Designing a minibinder against a Rieske domain-containing protein

The target is a Rieske domain-containing protein, or possibly one domain of it: MAFARTAKTNEITAGTIREFQVEGKAIALANVGGKYYAINNTCLHRGGPLGQGVLNGTIVTCPWHGWEYDVTTGKVKQNPAVGVDCYPVEVRGEDIFVDAG

The starting design is a minibinder of 94 residues: SLEIKRKMLEALEKIQKMPEEEAKKAFEKAEDETHELHKEAYEKDPEEFRKIAQKNVRGVKAQFRVHERVAGGEEGFAEALQEAVREFRAALNQ

Computed backbone of the complex, before any changes:
């Protein structure tokens, strides 16, 4: 079993993304219209924290240098051949569980 | 963060006055210098960093478009640079 309690649903309002630690791994957890998506928090460019970025629809903009990622796939918007890892998410009551591997 | 925005804007305004090849090198240097400031601000207070960063999302997106022209040698470097200057100025006037 690799799912770990990561956040409460009220910690991430719809249309926002925030960073969390799951078993020593930094993840960015996005709330897209009531659906939750988890990706690795580390921007491929220079390590910027994606969970500190701005979410618009399914696209998060890294706050350091503006790289954009689709949180549903982990892929870079401008170059979808590359991306960050995505992680399964389960909502159990008011708790959000993430399987970061 | 205000310092990060001001530093990048100052660099971009100087870069606009340079020949294109020199401007591209100067832009890469400005990104390197402000990168360390981003890292320091984030490490000091992540929540405060988040609040401030959200006010400049348009600026960093415009900055990325300049980066694309530097890396690819594509047309539109001057136009992308002008947009980045405009967006950083707007972020500082908030």
């Amino acid at each position: 079993m690799a799912f770990a309690r990561t956040a409460k649903t009220n910690e991430i309002t719809a249309g926002t993304i925030r960073e969390f630690q799951v078993e020593g791994k930094a993840i960015a957890l996005a709330n897209v219209g009531g659906k939750y998506y988890a990706i690795n928090n580390t921007c491929l460019h220079r390590g910027g924290p994606l969970g500190q970025g701005v979410l618009n629809g399914t696209i998060v903009t890294c706050p350091w240098h503006g790289w954009e990622y689709d949180v549903t796939t982990g892929k870079v918007k401008q170059n979808p051949a590359v991306g960050v890892d995505c992680y399964p998410v389960e909502v159990r009551g008011e708790d959000i569980f993430v399987d970061a591997g | 963060s205000l310092e990060i925005k001001r530093k990048m804007l100052e660099a971009l305004e100087k870069i606009q006055k340079m020949p294109e090849e020199e401007a591209k090198k100067a832009f890469e240097k400005a990104e390197d210098e402000t990168h360390e400031l981003h890292k320091e601000a984030y490490e000091k207070d992540p929540e405060e960093f988040r609040k401030i960063a959200q006010k400049n999302v348009r600026g960093v997106k415009a900055q990325f478009r300049v980066h694309e022209r530097v890396a690819g040698g594509e047309e539109g470097f001057a136009e992308a640079l002008q947009e980045a200057v405009r967006e950083f100025r707007a972020a500082l006037n908030q």

The site centres on the target's loop residues Pro63, Trp64 and His65, with Arg18, Glu19, Arg46 and Glu68 supplying charges. The binder meets it with its second and third helices. Every structure and binding outcome here comes from computation, and nothing has been measured.

1. Problem: Binder Tyr42, in helix 2, hydrogen-bonds to target Glu19 and lies against Pro49, Gln52 and Trp64. Binder Lys61, in helix 3, touches target Thr61 and forms a salt bridge with Glu68. What does Y42A/K61V do? Solution: The mutant ranks far worse than the starting design, with no reliable placement on the target. Both side chains lose reach and polar groups, and their effects cannot be separated here.

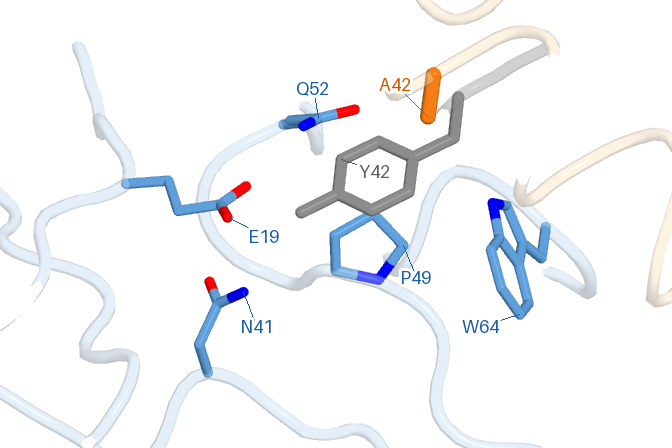
Y42A, with the old side chain gray, the new one orange and target residues, including Glu19 and Trp64, blue. Here and below, any dashes link polar atoms that lie close in one sampled model; the text counts only contacts that most of the models share.

2. Problem: Binder His38, in helix 2, rests on target Trp64 and hydrogen-bonds to its backbone. How does H38Y fare? Solution: Predicted affinity is about the same, and the change is not kept. Tyrosine touches Trp64 without the hydrogen bond, so perhaps its larger ring compensates.

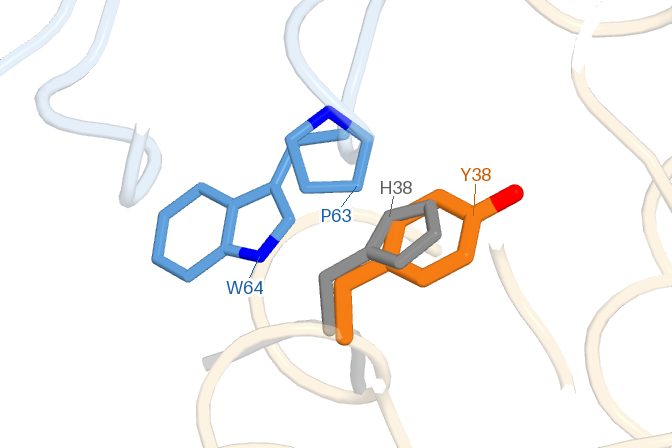
H38Y beside target Pro63 and Trp64.

3. Problem: What happens when Y42V alone replaces the binder ring that spans target Glu19, Pro49, Gln52 and Trp64? Solution: Predicted affinity decreases sharply. No convincing complex emerges, probably because valine is too short to fill that space and cannot hydrogen-bond to Glu19.

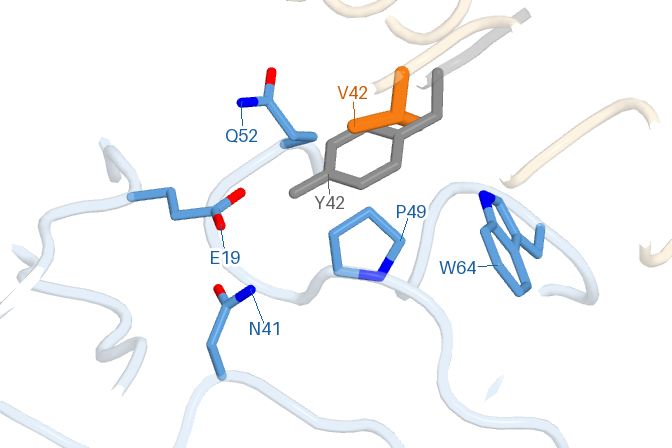
Y42V among target Glu19, Pro49, Gln52 and Trp64.

4. Problem: In helix 3, binder Pro46 grazes target Glu19 and Gln52, while binder Gln54 leans on target Val54. What comes of P46R/Q54A? Solution: The mutant ranks better and becomes the best design so far. Binder Arg46 forms a salt bridge with Glu19, and Ala54 only brushes Val54. Binder Glu31 now touches target His65, and binder Arg50 gains a backbone hydrogen bond to Gln52, although binder Glu47 loses its salt bridge to target Arg18. The new charge pair may help, but neither change is tested alone.

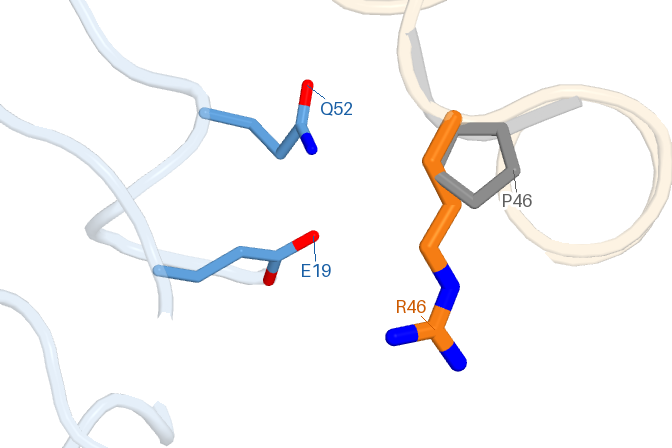
P46R near target Glu19 and Gln52.

5. Problem: Binder Thr34, in helix 2, has no lasting contact with the target. Does T34G matter? Solution: This is a poorer predicted binder. Glycine has no lasting contact either, so contacts offer no explanation; its flexibility may destabilize the helix.

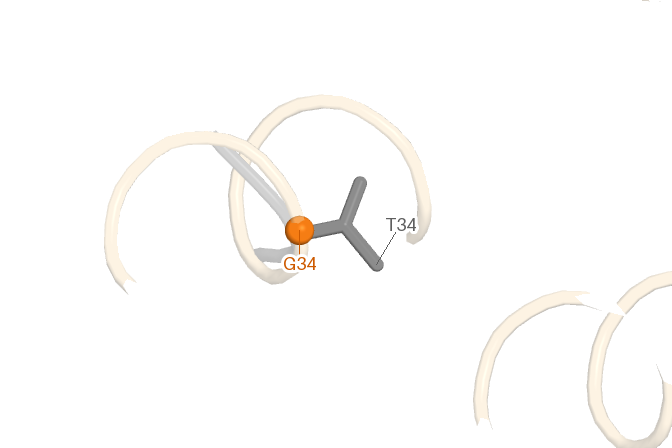
T34G, with no target residue near enough to draw.

6. Problem: Binder His67, in helix 3, lightly touches target His45 and Trp67. What follows from H67R? Solution: Predicted affinity increases, and the change is carried forward. Arg67 merely skims His45, but binder Glu47 regains its salt bridge with target Arg18, suggesting an indirect benefit.

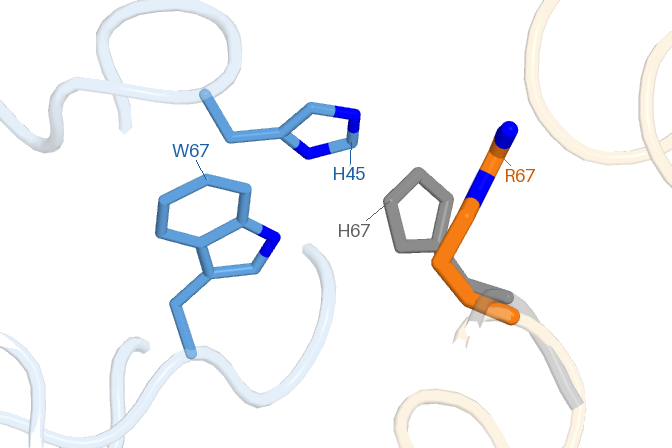
H67R beside target His45 and Trp67.

7. Problem: Binder Glu40, in helix 2, makes no persistent target contact. What does reversing its charge with E40K do? Solution: The ranking hardly moves, and Glu40 stays. Lysine also finds no steady partner, which may be why charge matters little here.

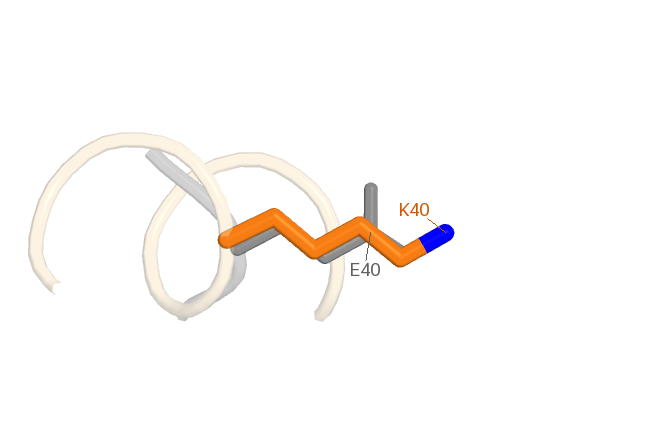
E40K, with no target residue within drawing range.

8. Problem: Binder Val60, in helix 3, sits against target Gly66. How does the interface respond to V60L? Solution: The modelled interface deteriorates severely. Leu60 and binder Ala53 now contact target Pro63, while binder Arg50 loses its backbone hydrogen bond to target Gln52 and binder Lys61 leaves target Thr61. Glycine allows a close approach, and the bulkier leucine probably shifts the helix.

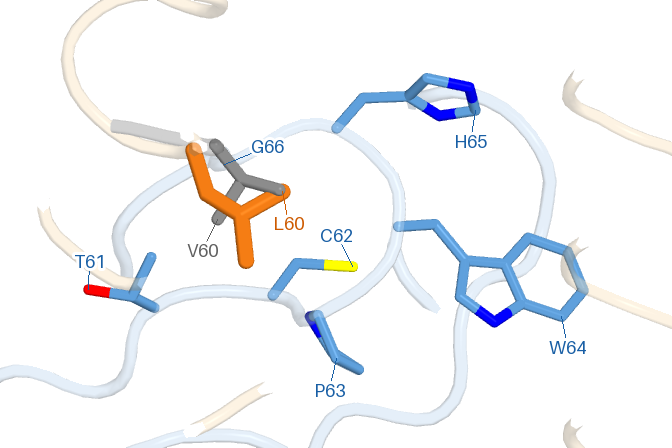
V60L with target Thr61 through Gly66.

9. Problem: Binder Tyr42 both touches and hydrogen-bonds to target Glu19. What if Y42F removes just its hydroxyl? Solution: The mutant is a far poorer predicted binder, without a dependable bound position. A ring alone appears insufficient, which points to the hydroxyl's bond with Glu19.

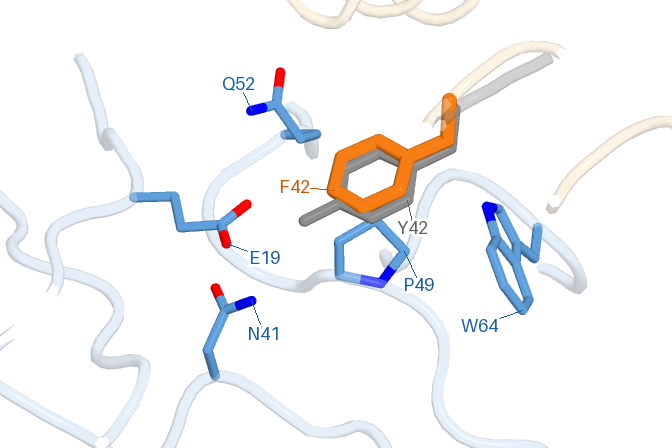
Y42F among target Glu19, Pro49, Gln52 and Trp64.

10. Problem: Binder Phe64, in helix 3, covers target Gly66, Trp67 and Gln78. Where does F64I rank? Solution: It ranks much worse, and its placement is uncertain. Isoleucine is still hydrophobic, but its shorter, branched shape probably cannot span this patch.

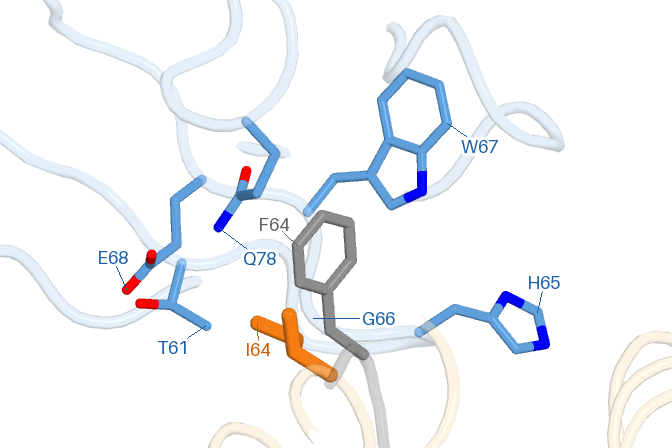
F64I facing target Gly66, Trp67 and Gln78.

11. Problem: Binder Arg50, in helix 3, touches target Arg18 despite their like charges, and meets target Gln52 through packing and a backbone hydrogen bond. What is the effect of R50I? Solution: Predicted affinity decreases greatly, and no trustworthy binding mode appears. Arginine's contacts may outweigh any repulsion, and isoleucine's branching near the backbone may fit badly.

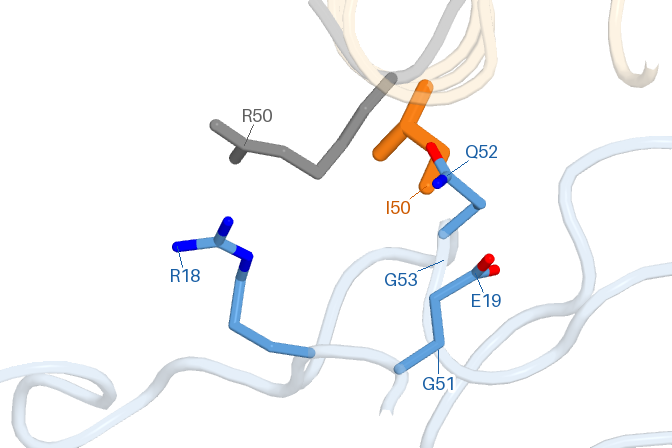
R50I laid onto the earlier design's pose, near target Arg18 and Gln52.

12. Problem: Binder Tyr42 reaches both Glu19 and Trp64 on the target. What happens with a smaller polar ring, in Y42H? Solution: The modelled interface deteriorates markedly. Histidine keeps the hydrogen bond and touches target Pro49 and Gln52, but no longer packs against Glu19 or Trp64. Binder His35 leaves target His65, and binder Arg50 loses its contact with target Arg18 and its backbone bond to Gln52. Taken with Y42F, this suggests that the position needs both tyrosine's size and its hydrogen bond.

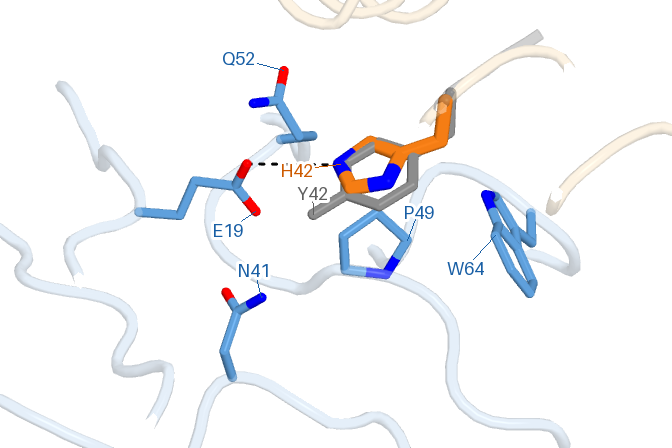
Y42H among target Glu19, Pro49, Gln52 and Trp64.

13. Problem: Binder Lys39, in helix 2, lies against target Trp64. How does K39E compare? Solution: It ranks worse. Glutamate still touches Trp64, so the contacts leave this unexplained, though an electron-rich indole ring may prefer a positive neighbour.

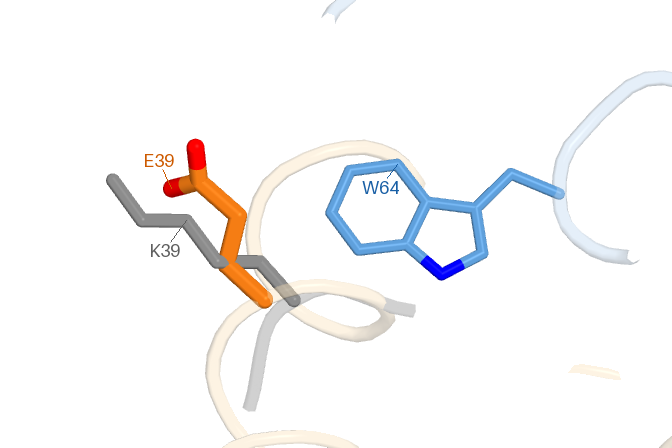
K39E next to target Trp64.

14. Problem: Binder Phe64 offers target Gly66, Trp67 and Gln78 a nonpolar ring. What does F64R do there? Solution: The modelled interface improves, making this the best design so far. Arginine keeps those contacts, hydrogen-bonds to the Gly66 backbone and forms a salt bridge with target Glu68. Unlike isoleucine, it seems long enough to cover the patch, and its charged tip suits the polar edge.

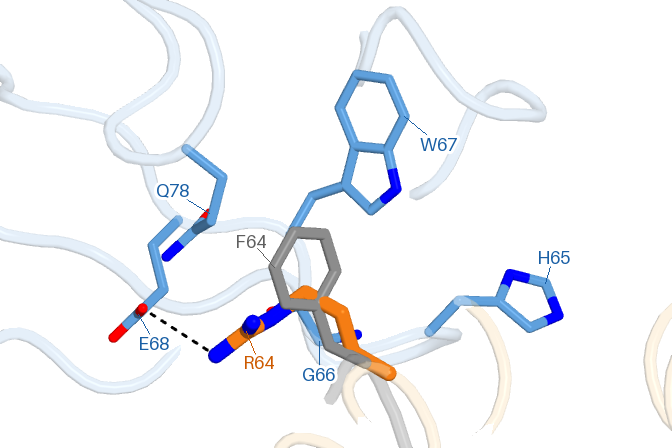
F64R facing target Gly66, Trp67, Glu68 and Gln78.

15. Problem: Binder His35, in helix 2, nestles against target Arg46, Trp64 and His65, while binder Lys61 touches target Thr61 and pairs with Glu68. What results from H35Q/K61H? Solution: Predicted affinity decreases steeply. Gln35 hydrogen-bonds to the backbone of target Arg46 but leaves His65; His61 hydrogen-bonds to Thr61 but lacks the salt bridge. Target Trp64 also loses its backbone bond to binder His38 and its packing with binder Tyr42. These losses plausibly outweigh the new bonds, though neither change can be singled out.

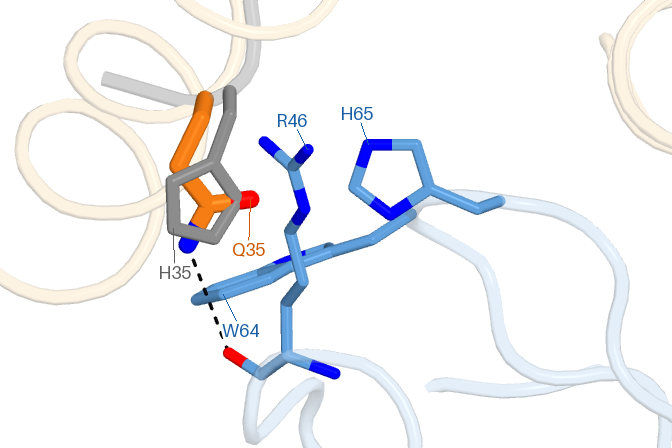
H35Q beside target Arg46, Trp64 and His65.

16. Problem: What if binder His35, against target Arg46, Trp64 and His65, is changed alone, as H35N? Solution: A poorer predicted binder results. Asparagine keeps the Arg46 and His65 contacts, but both it and binder Tyr42 lose touch with Trp64. Binder Arg67 gains a hydrogen bond to the His65 backbone, apparently too little to replace the packing that histidine's ring supports.

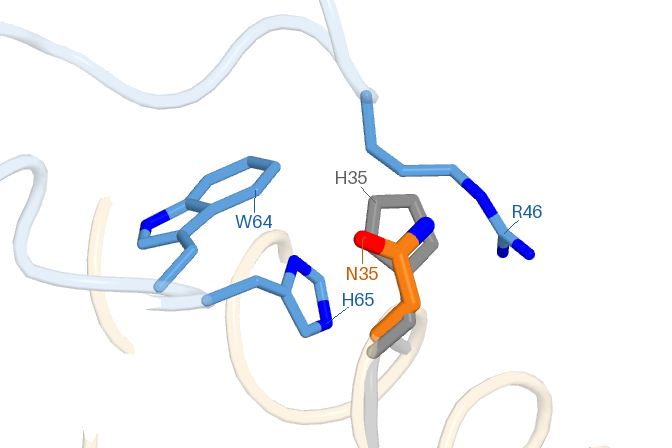
H35N beside target Arg46, Trp64 and His65.

17. Problem: Binder Arg50 contacts target Arg18 and Gln52. What does trimming it with R50A do? Solution: The mutant ranks worse. Alanine touches only Gln52, whose backbone hydrogen bond with the binder now involves binder Arg46 instead. As with R50I, removing the like charge brings no net gain, suggesting that arginine's reach is useful.

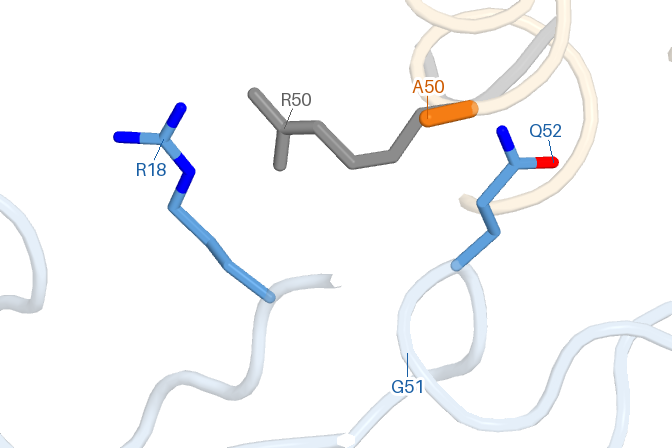
R50A near target Arg18, Gly51 and Gln52.

18. Problem: Binder Lys61 lies along target Thr61 and Glu68, forming a salt bridge with the latter. How does K61I fare? Solution: Predicted affinity is essentially unchanged, and lysine stays. Isoleucine touches both residues without the salt bridge, so packing may matter more than charge here.

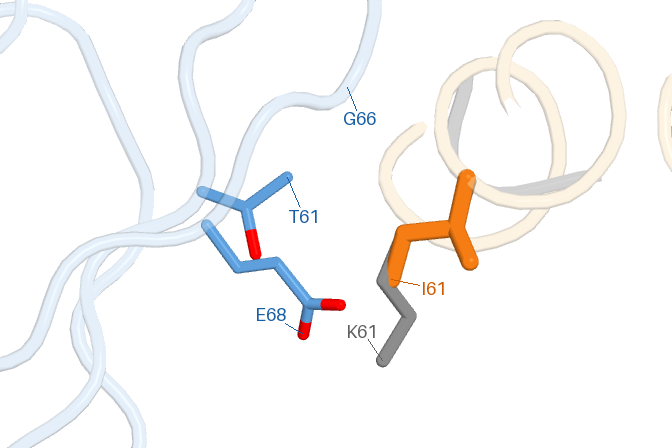
K61I with target Thr61, Gly66 and Glu68.

19. Problem: Binder Arg64 engages target Gly66, Trp67, Glu68 and Gln78. What comes of R64H? Solution: The modelled interface deteriorates. Histidine retains the Gly66 backbone bond and the packing against Gly66 and Trp67, but loses Gln78 and the Glu68 salt bridge, probably because it is shorter and mostly uncharged.

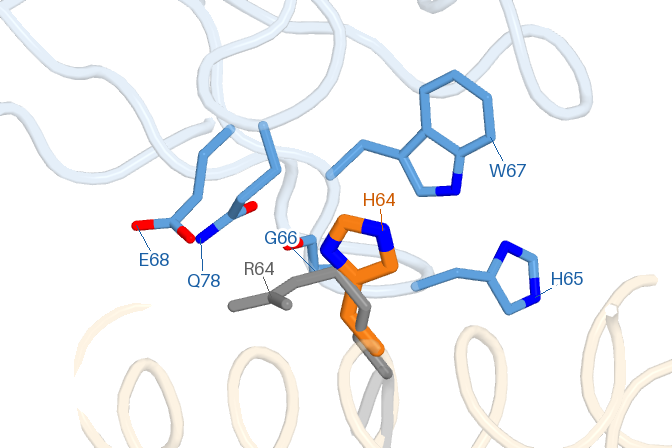
R64H facing target Gly66, Trp67, Glu68 and Gln78.

The best design overall carries P46R/Q54A/F64R/H67R, has a confidently predicted interface and ranks far better than the start: SLEIKRKMLEALEKIQKMPEEEAKKAFEKAEDETHELHKEAYEKDREEFRKIAAKNVRGVKAQRRVRERVAGGEEGFAEALQEAVREFRAALNQ

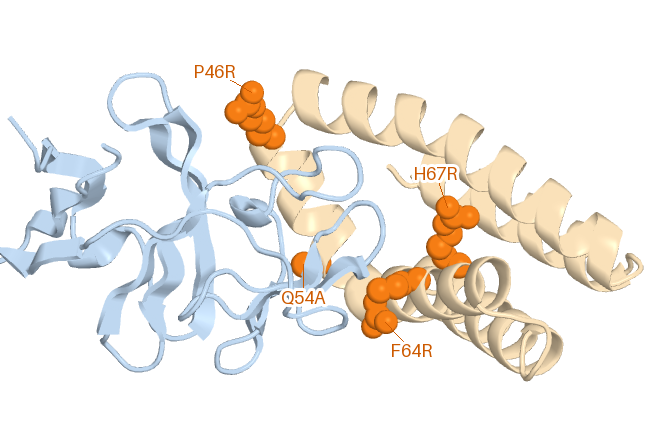
The final complex, with the target pale blue, the binder pale orange and side chains that differ from the start as orange spheres.

The predictions favor a binder that surrounds target Trp64 with His35, His38, Lys39, Tyr42 and Phe49. Binder position 42 appears to need tyrosine, which combines this packing with a hydrogen bond to target Glu19. Position 35 prefers histidine to asparagine and position 39 lysine to glutamate, while position 38 also accepts tyrosine.

Along helix 3, the predictions favor long, positive side chains near the target's acids: binder Arg64 at Glu68 and, less certainly, binder Arg46 at Glu19. They also favor binder Arg50 against target Gln52, Arg67 at the rim and a compact Val60 over target Gly66. Either lysine or isoleucine supplies the packing at binder position 61.

The modelled results argue against shortening binder positions 42, 50 or 64, adding bulk at 60, or placing glycine at 34 within the helix. New hydrogen bonds appear to be a poor trade when they cost packing around target Trp64.